# Side-chain changes in a nanobody against an archaeal Lrp/AsnC regulator

The starting design was a 120-residue nanobody modelled against a largely helical face of an archaeal Lrp/AsnC family transcriptional regulator, which it touched with all three CDRs and part of its framework. Every structure and binding effect described here was computed rather than measured.

Target sequence: MPPFHWYLEGDRVVLNAYVLIKVASGHEKPVLSKLRELNNVDCADLVYGIYDIILKVSVKNVEELDDFVFGVIRQMEGVMETMTCICSGGEKDESS

Starting nanobody: QVQLQESGGGLVQPGGSLRLSCAASGFTFSDHNMSWVRQAPGEGREWVSSISPSGTSQFYAKSVKGRFTIARDNVKNTLYLLMDSLKSDDTAVYYCAKPNDSFGPEGWSWGQGTQVTVSS

Folding the sequences together gives this model.
């Protein structure tokens, strides 16, 4: 079976998502600061509403997104709940 | 019983390199995300890097991206952290950690840590 797209592997597909985060009381600023220190986080903001923080992330695909949410975000002290919203339409950001 | 044993720390000059290892036992290593976390004197724990169960996804703190490399060997049940271009700010005890299936660091399994000292 020939690999039809092997020469295009230099064109990375970037999946953009928003992750909504609920934090324990008093953890809003510490968690926000830690999120902004993550390499693949495009932005993170405190918000009013059901959730406390909204964060935009860039990853290669859904598997990496799950790995990031479960293995990194949910493991931070004070994080109580996450909701992942994958961007419609394949919006891209360049990774360095 | 989950057991994590770090090794490879030491005293190193700025710009130097170290490779940390963490031998894991008491659980199915290849089924779990693994992390490195460090703690400088008088400071809280700082997440450094995480790697997915298969090793296909690696995540880094901005402060170490491009200088540190996380890796795992699922045959030898060993987690690695290759540290290059070390600076005085990297001085800390480095912990190997197995995250739990729930939120937050409560219930994580931790090694005893290995000291990394970068002389100024």
């Amino acid at each position: 079976m020939p690999p039809f797209h092997w020469y295009l592997e230099g064109d990375r597909v970037v999946l953009n998502a928003y992750v909504l985060i609920k934090v324990a009381s008093g953890h809003e600023k510490p968690v926000l600061s830690k999120l902004r220190e993550l390499n693949n986080v495009d932005c993170a903001d405190l918000v009013y509403g059901i959730y406390d923080i909204i964060l935009k992330v860039s990853v290669k695909n859904v598997e990496e997104l799950d790995d990031f949410v479960f293995g990194v975000i949910r493991q931070m002290e004070g994080v109580m709940e996450t909701m992942t919203c994958i961007c419609s339409g394949g919006e891209k950001d360049e990774s360095s | 019983q989950v057991q994590l044993q770090e090794s490879g720390g030491g005293l190193v000059q700025p710009g130097g390199s170290l490779r940390l290892s963490c031998a894991a036992s008491g659980f199915t290593f290849s089924d779990h995300n693994m992390s490195w976390v460090r703690q400088a004197p008088g400071e809280g724990r700082e997440w450094v890097s995480s790697i997915s169960p298969s090793g296909t996804s690696q995540f880094y703190a901005k402060s170490v991206k491009g200088r540190f490399t996380i890796a795992r060997d699922n045959v030898k049940n060993t987690l690695y952290l290759l540290m290059d271009s070390l600076k005085s700010d990297d001085t800390a005890v480095y912990y190997c950690a197995k995250p739990n299936d729930s939120f937050g660091p409560e219930g994580w399994s931790w090694g005893q840590g290995t000291q990394v000292t970068v002389s100024s």

Numbering runs sequentially along each chain, without an antibody scheme. In CDR2, Ser52, Ser57 and Phe59 gathered around target Asp67, while Asn33 of CDR1 rested on target Gly71. CDR3 surrounded target Gln75 and extended Phe103 toward a neighbouring strand. Framework residues Trp47, Tyr60, Lys62 and Lys65 met the target's Arg36 to Asn39 stretch. This design was the first baseline.

## S35A

With S35A, the predicted interaction was essentially undisturbed. Neither serine nor alanine at this CDR1 position made steady contact with the target, so the hydroxyl appeared dispensable. The baseline kept Ser35.

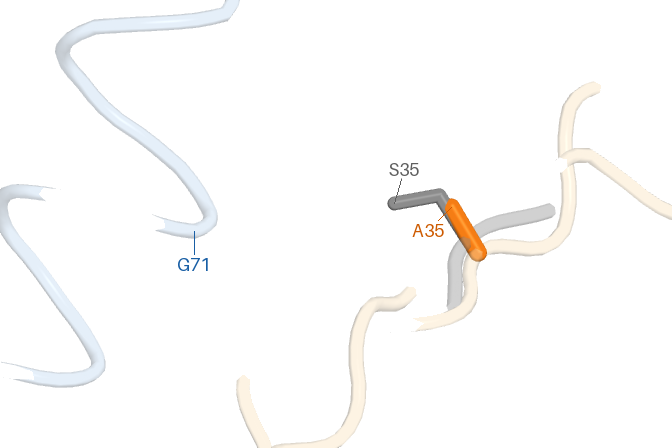
S35A near target Gly71, with the old side chain in gray, the new one in orange and the target in blue. In every panel, a dashed line is a polar contact in that particular model; only those that persist from model to model count as bonds in the text.

## G104L

Upon the G104L change, the complex was predicted to form far less readily. Gly104 in CDR3 had shared a main-chain hydrogen bond with target Arg74, and the variant had no reliable pose. Such a close backbone approach probably left little room for leucine, and glycine stayed.

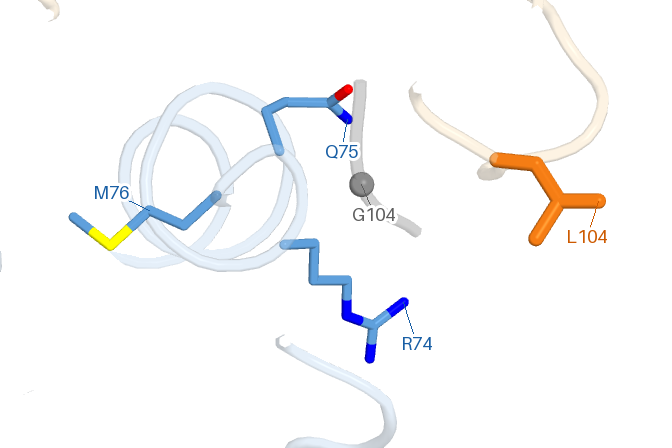
G104L superimposed on the baseline pose, beside target Arg74, Gln75 and Met76.

## F59Y

F59Y made predicted binding much weaker. Binder Phe59 had lain against target Glu64, Asp67, Phe68 and Val72, but with tyrosine the nanobody could not be placed confidently. The added hydroxyl may have been crowded or poorly solvated in this partly hydrophobic site. Phe59 was retained.

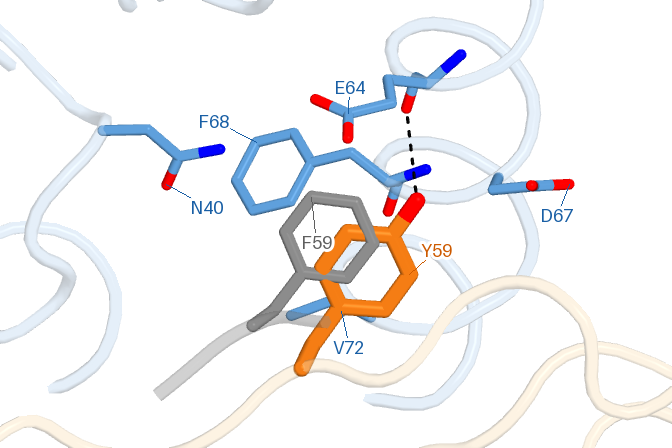
F59Y among target Asn40, Glu64, Asp67, Phe68 and Val72.

## W108I

Swapping in W108I gave a much weaker predicted binder. Trp108 in CDR3 had both pressed against target Gln75 and hydrogen-bonded to it. Isoleucine offers neither a broad ring nor a side-chain donor, which may explain why no convincing complex emerged. The change was dropped.

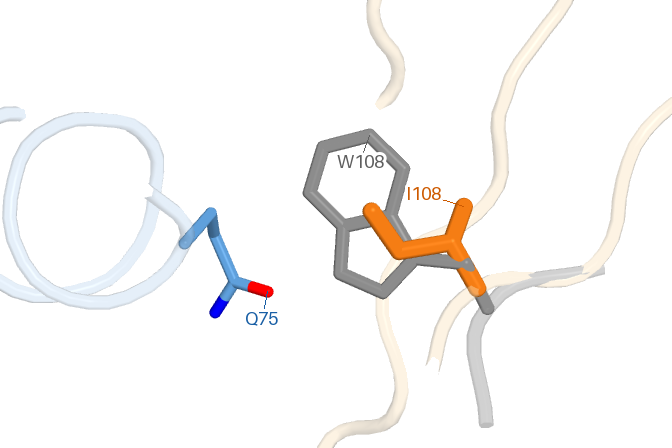
W108I overlaid on the baseline pose, next to target Gln75.

## F103P

When the binder carried F103P, its computed affinity fell sharply. The Phe103 ring had covered target Arg74, Val79, Met80 and Glu81, whereas the variant's placement was uncertain. Proline removes that surface and constrains the CDR3 backbone, and either effect could have been responsible. The baseline stood.

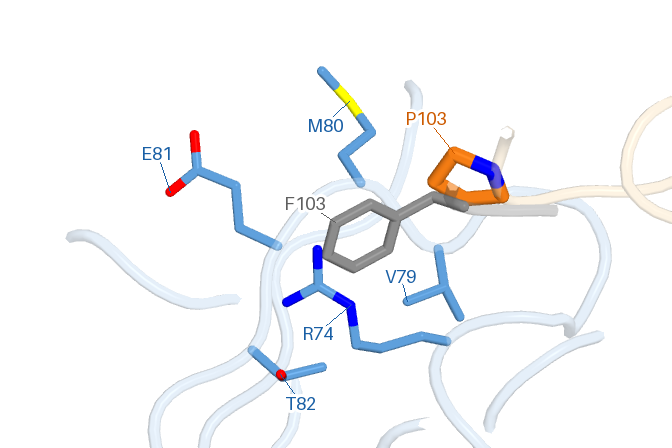
F103P with target Arg74 and Val79 through Thr82.

## S57L

The S57L variant was expected to bind far more weakly than the baseline. Binder Ser57 had sat against target Asp67 and hydrogen-bonded to it. Leucine, which yielded no dependable pose, would put nonpolar bulk beside that carboxylate, a likely mismatch. Serine was kept.

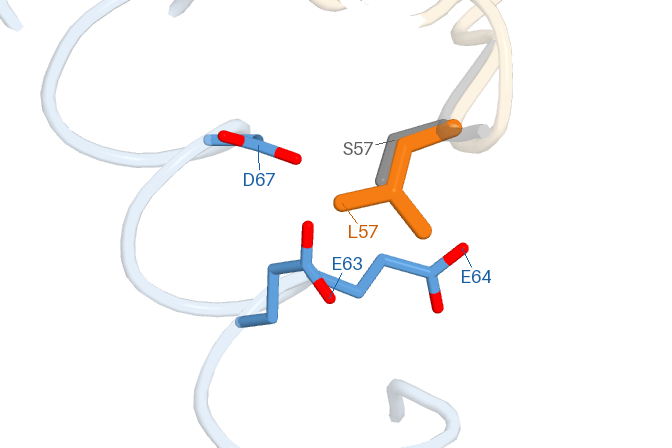
S57L laid onto the baseline pose, near target Glu63, Glu64 and Asp67.

## W108S

Due to W108S, the modelled interaction was severely undermined, with no clear binding mode remaining. Serine can hydrogen-bond, but it was probably too short to replace the indole against target Gln75. Neither an aliphatic nor a small polar residue had substituted for binder Trp108, which stayed.

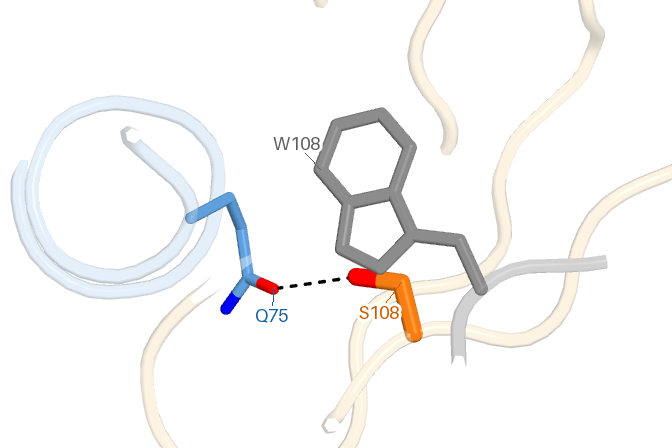
W108S beside target Gln75.

## P105K

With P105K, the complex was predicted to form much less readily. Pro105 in CDR3 had leaned on target Glu77. Lysine might in principle pair with that acid, yet the variant found no trustworthy pose, suggesting that proline's shape or rigidity mattered more than complementary charge. Proline remained.

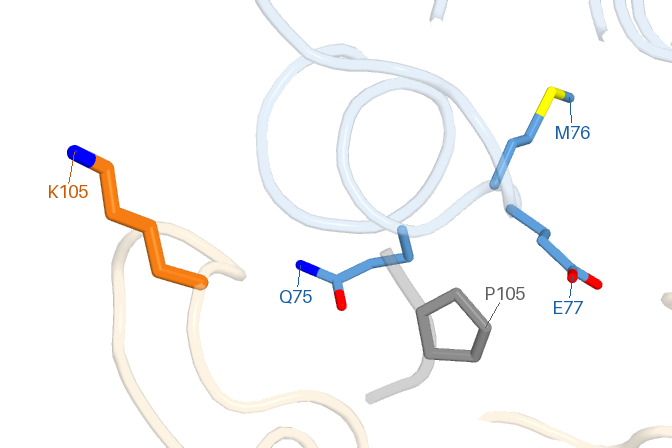
P105K superimposed on the baseline pose, with target Gln75, Met76 and Glu77.

## P99I

P99I made computed binding far weaker. Pro99, near the start of CDR3, had touched target Gln75, and the isoleucine variant could not be positioned reliably. Isoleucine may have fitted poorly here, although the contacts did not establish why. It was not adopted.

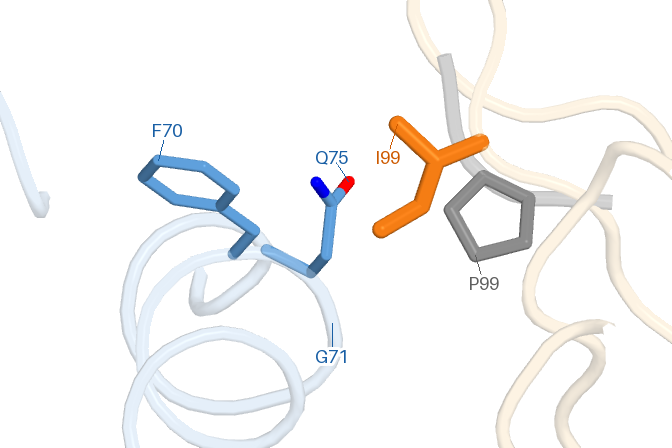
P99I overlaid on the baseline pose, near target Phe70, Gly71 and Gln75.

## G104V

With G104V swapped in, the nanobody ended up a far weaker binder in the prediction. As with leucine, there was no credible pose to preserve the backbone bond to target Arg74. Binder Gly104 was kept, and its small size or unusual backbone freedom seemed important.

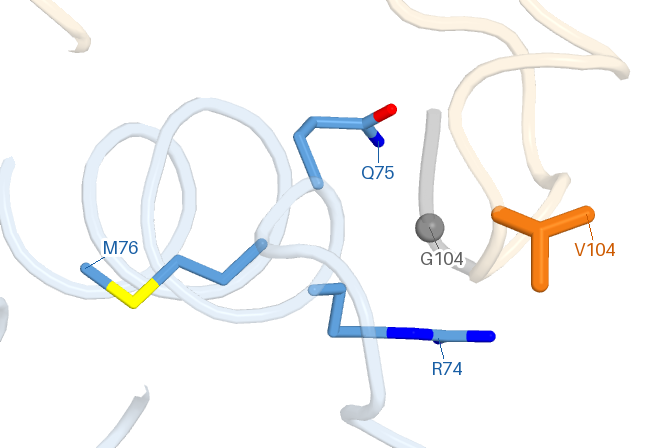
G104V beside target Arg74, Gln75 and Met76.

## F59M

Once the binder carried F59M, its predicted affinity dropped steeply, and its placement became uncertain. Methionine is hydrophobic but flexible, and presumably could not reproduce the fit of a flat ring against target Phe68 and Val72. Together with the tyrosine result, this suggested a site suited to phenylalanine, which stayed.

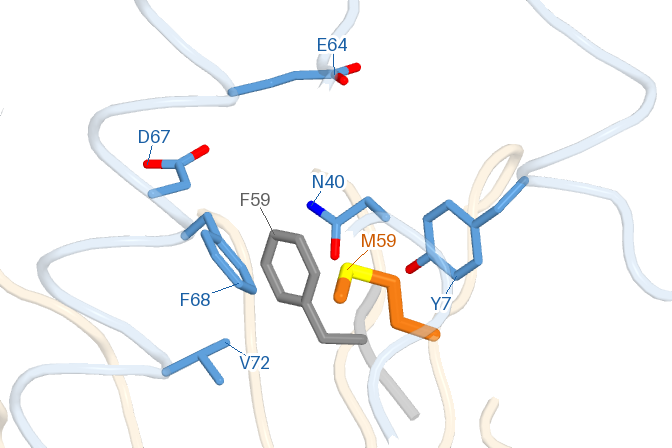
F59M among target Tyr7, Asn40, Glu64, Asp67, Phe68 and Val72.

## P99Q

Compared with the baseline, the P99Q variant was expected to bind far more tightly. Binder Gln99 maintained the contact with target Gln75 and added a hydrogen bond to the backbone of target Gly71, while binder Asn33 lost its packing there. The gain could have come from the new bond, from releasing proline's constraint with a side chain that fitted, or from both. This variant became the baseline.

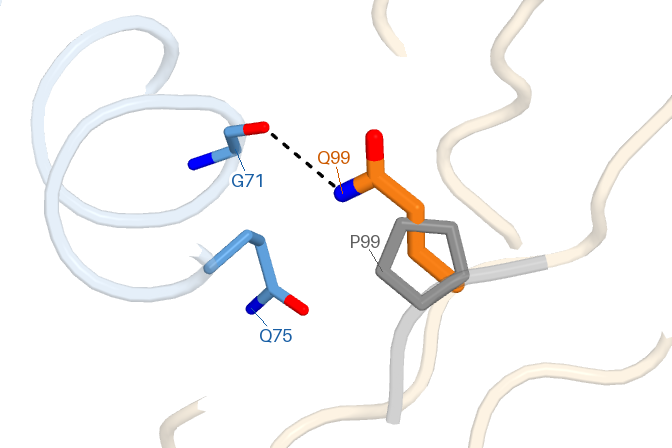
P99Q with target Gly71 and Gln75.

## S102G

Owing to S102G, the predicted interaction was badly undermined. Binder Ser102 had hydrogen-bonded to target Gln75 through its backbone, which glycine also possesses, so that contact alone did not explain the loss of a defined pose. Glycine may have made CDR3 too flexible. Ser102 was retained.

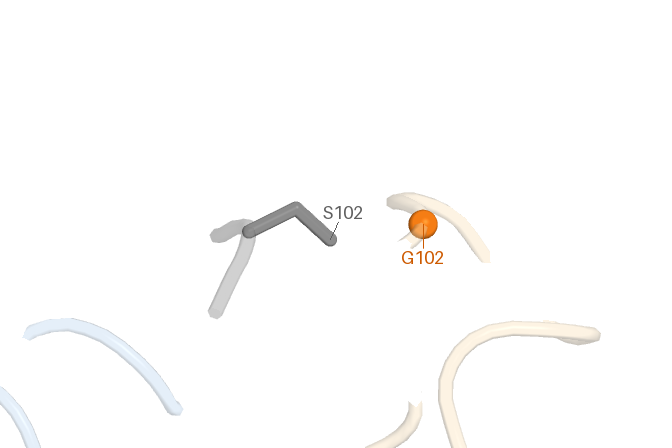
S102G laid onto the baseline pose, with no target residue close enough to be drawn.

## F103Y

Upon the F103Y change, the modelled complex formed more readily. Binder Tyr103 preserved the ring contacts with target Arg74, Val79, Met80 and Glu81, and gained hydrogen bonds to Arg74 and the backbone of target Thr82. Here, unlike at binder position 59, an added hydroxyl apparently found suitable partners. Tyr103 joined Gln99 in the baseline.

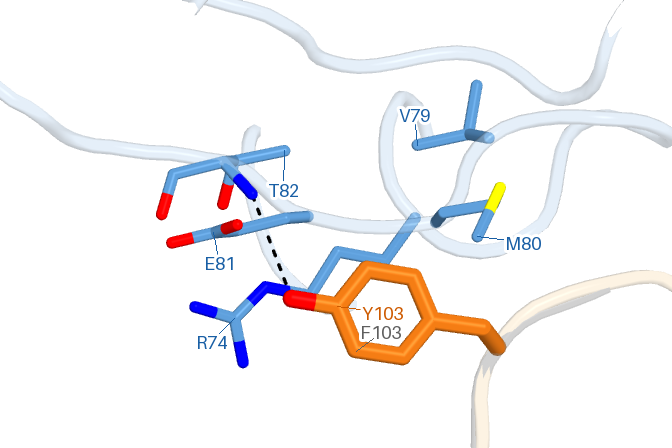
F103Y against target Arg74 and Val79 through Thr82.

## N33F

N33F made predicted binding stronger. By this stage binder Asn33 only grazed target Gly71, whereas Phe33 lay against both Gly71 and Asp67 of the target helix. A helical glycine leaves a shallow, open surface, and the ring probably covered it better than the short amide had. The change was carried forward.

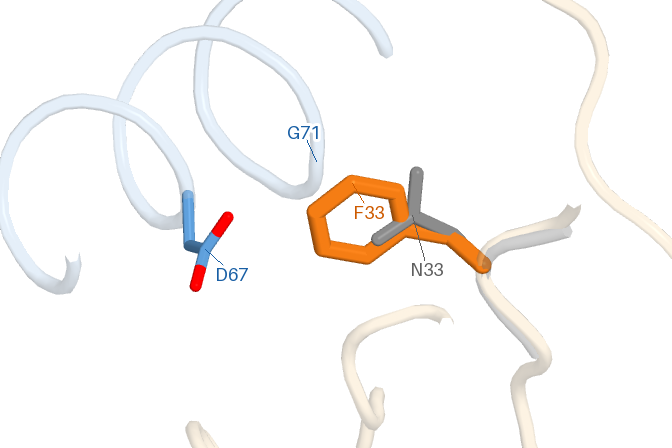
N33F beside target Asp67 and Gly71.

## S57K

Swapping in S57K left a much weaker predicted binder. The hydrogen bond from binder Ser57 to target Asp67 gave way to an unresolved pose, despite the acidic surroundings. Since leucine had also fared badly, limited room seemed a better explanation than charge. Serine again stayed.

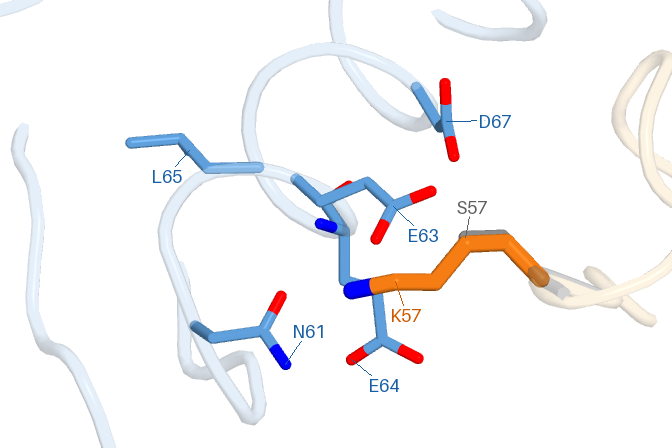
S57K superimposed on the baseline pose, near target Asn61, Glu63, Glu64, Leu65 and Asp67.

## Q99V

When the binder carried Q99V, its computed affinity held roughly steady. Val99 still touched target Gln75, but the hydrogen bond to target Gly71 disappeared, as did the contact between binder Ser52 and target Asp67. That bond therefore seemed unnecessary, at least with binder Phe33 and Tyr103 present. The contacts did not explain why valine was tolerated when isoleucine, in the starting background, was not. Gln99 remained.

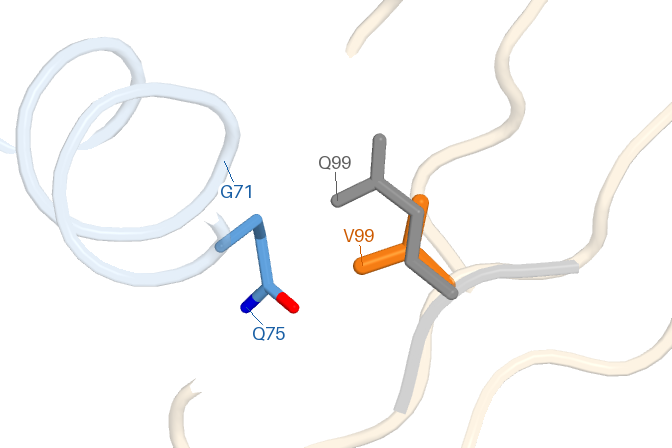
Q99V beside target Gly71 and Gln75.

## The design with N33F, P99Q and F103Y

The best design combined these three changes and was predicted to bind far better than the start.

Final nanobody: QVQLQESGGGLVQPGGSLRLSCAASGFTFSDHFMSWVRQAPGEGREWVSSISPSGTSQFYAKSVKGRFTIARDNVKNTLYLLMDSLKSDDTAVYYCAKQNDSYGPEGWSWGQGTQVTVSS

Its interface was modelled with confidence and retained most of the original contacts. Binder Thr56 now also hydrogen-bonded to target Glu63, while the backbone bond between binder Tyr60 and target Asn39 was no longer seen.

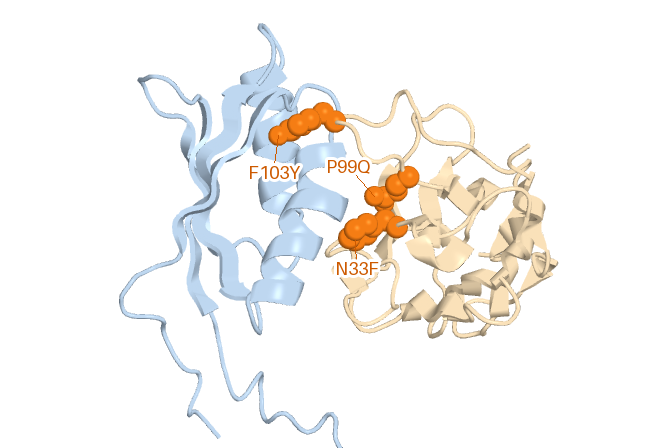
The final complex, with the target in pale blue, the nanobody in pale orange and the side chains changed by N33F, P99Q and F103Y as orange spheres.

## What this target wanted from a binder

Along the target helix bearing Asp67 and Gly71, the predictions favored phenyl rings at binder positions 33 and 59 and a small hydrogen-bonding serine at 57. Around target Arg74 and Gln75, they favored a CDR3 with Ser102, Gly104, Pro105 and Trp108 intact, and Tyr103 supplying both ring contact and hydrogen bonds. Binder position 99 did well with glutamine, and about equally with valine in the final background. The framework contacts went untested.

The changes to avoid in the binder were bulk at 57 or 104, tyrosine or methionine at 59, isoleucine at 99, and loss of the aromatic rings at 103 or 108. The predictions also disfavored glycine at 102 and lysine at 105, probably because CDR3 needed to hold its shape, and a nearby target acid was not reason enough to introduce a lysine.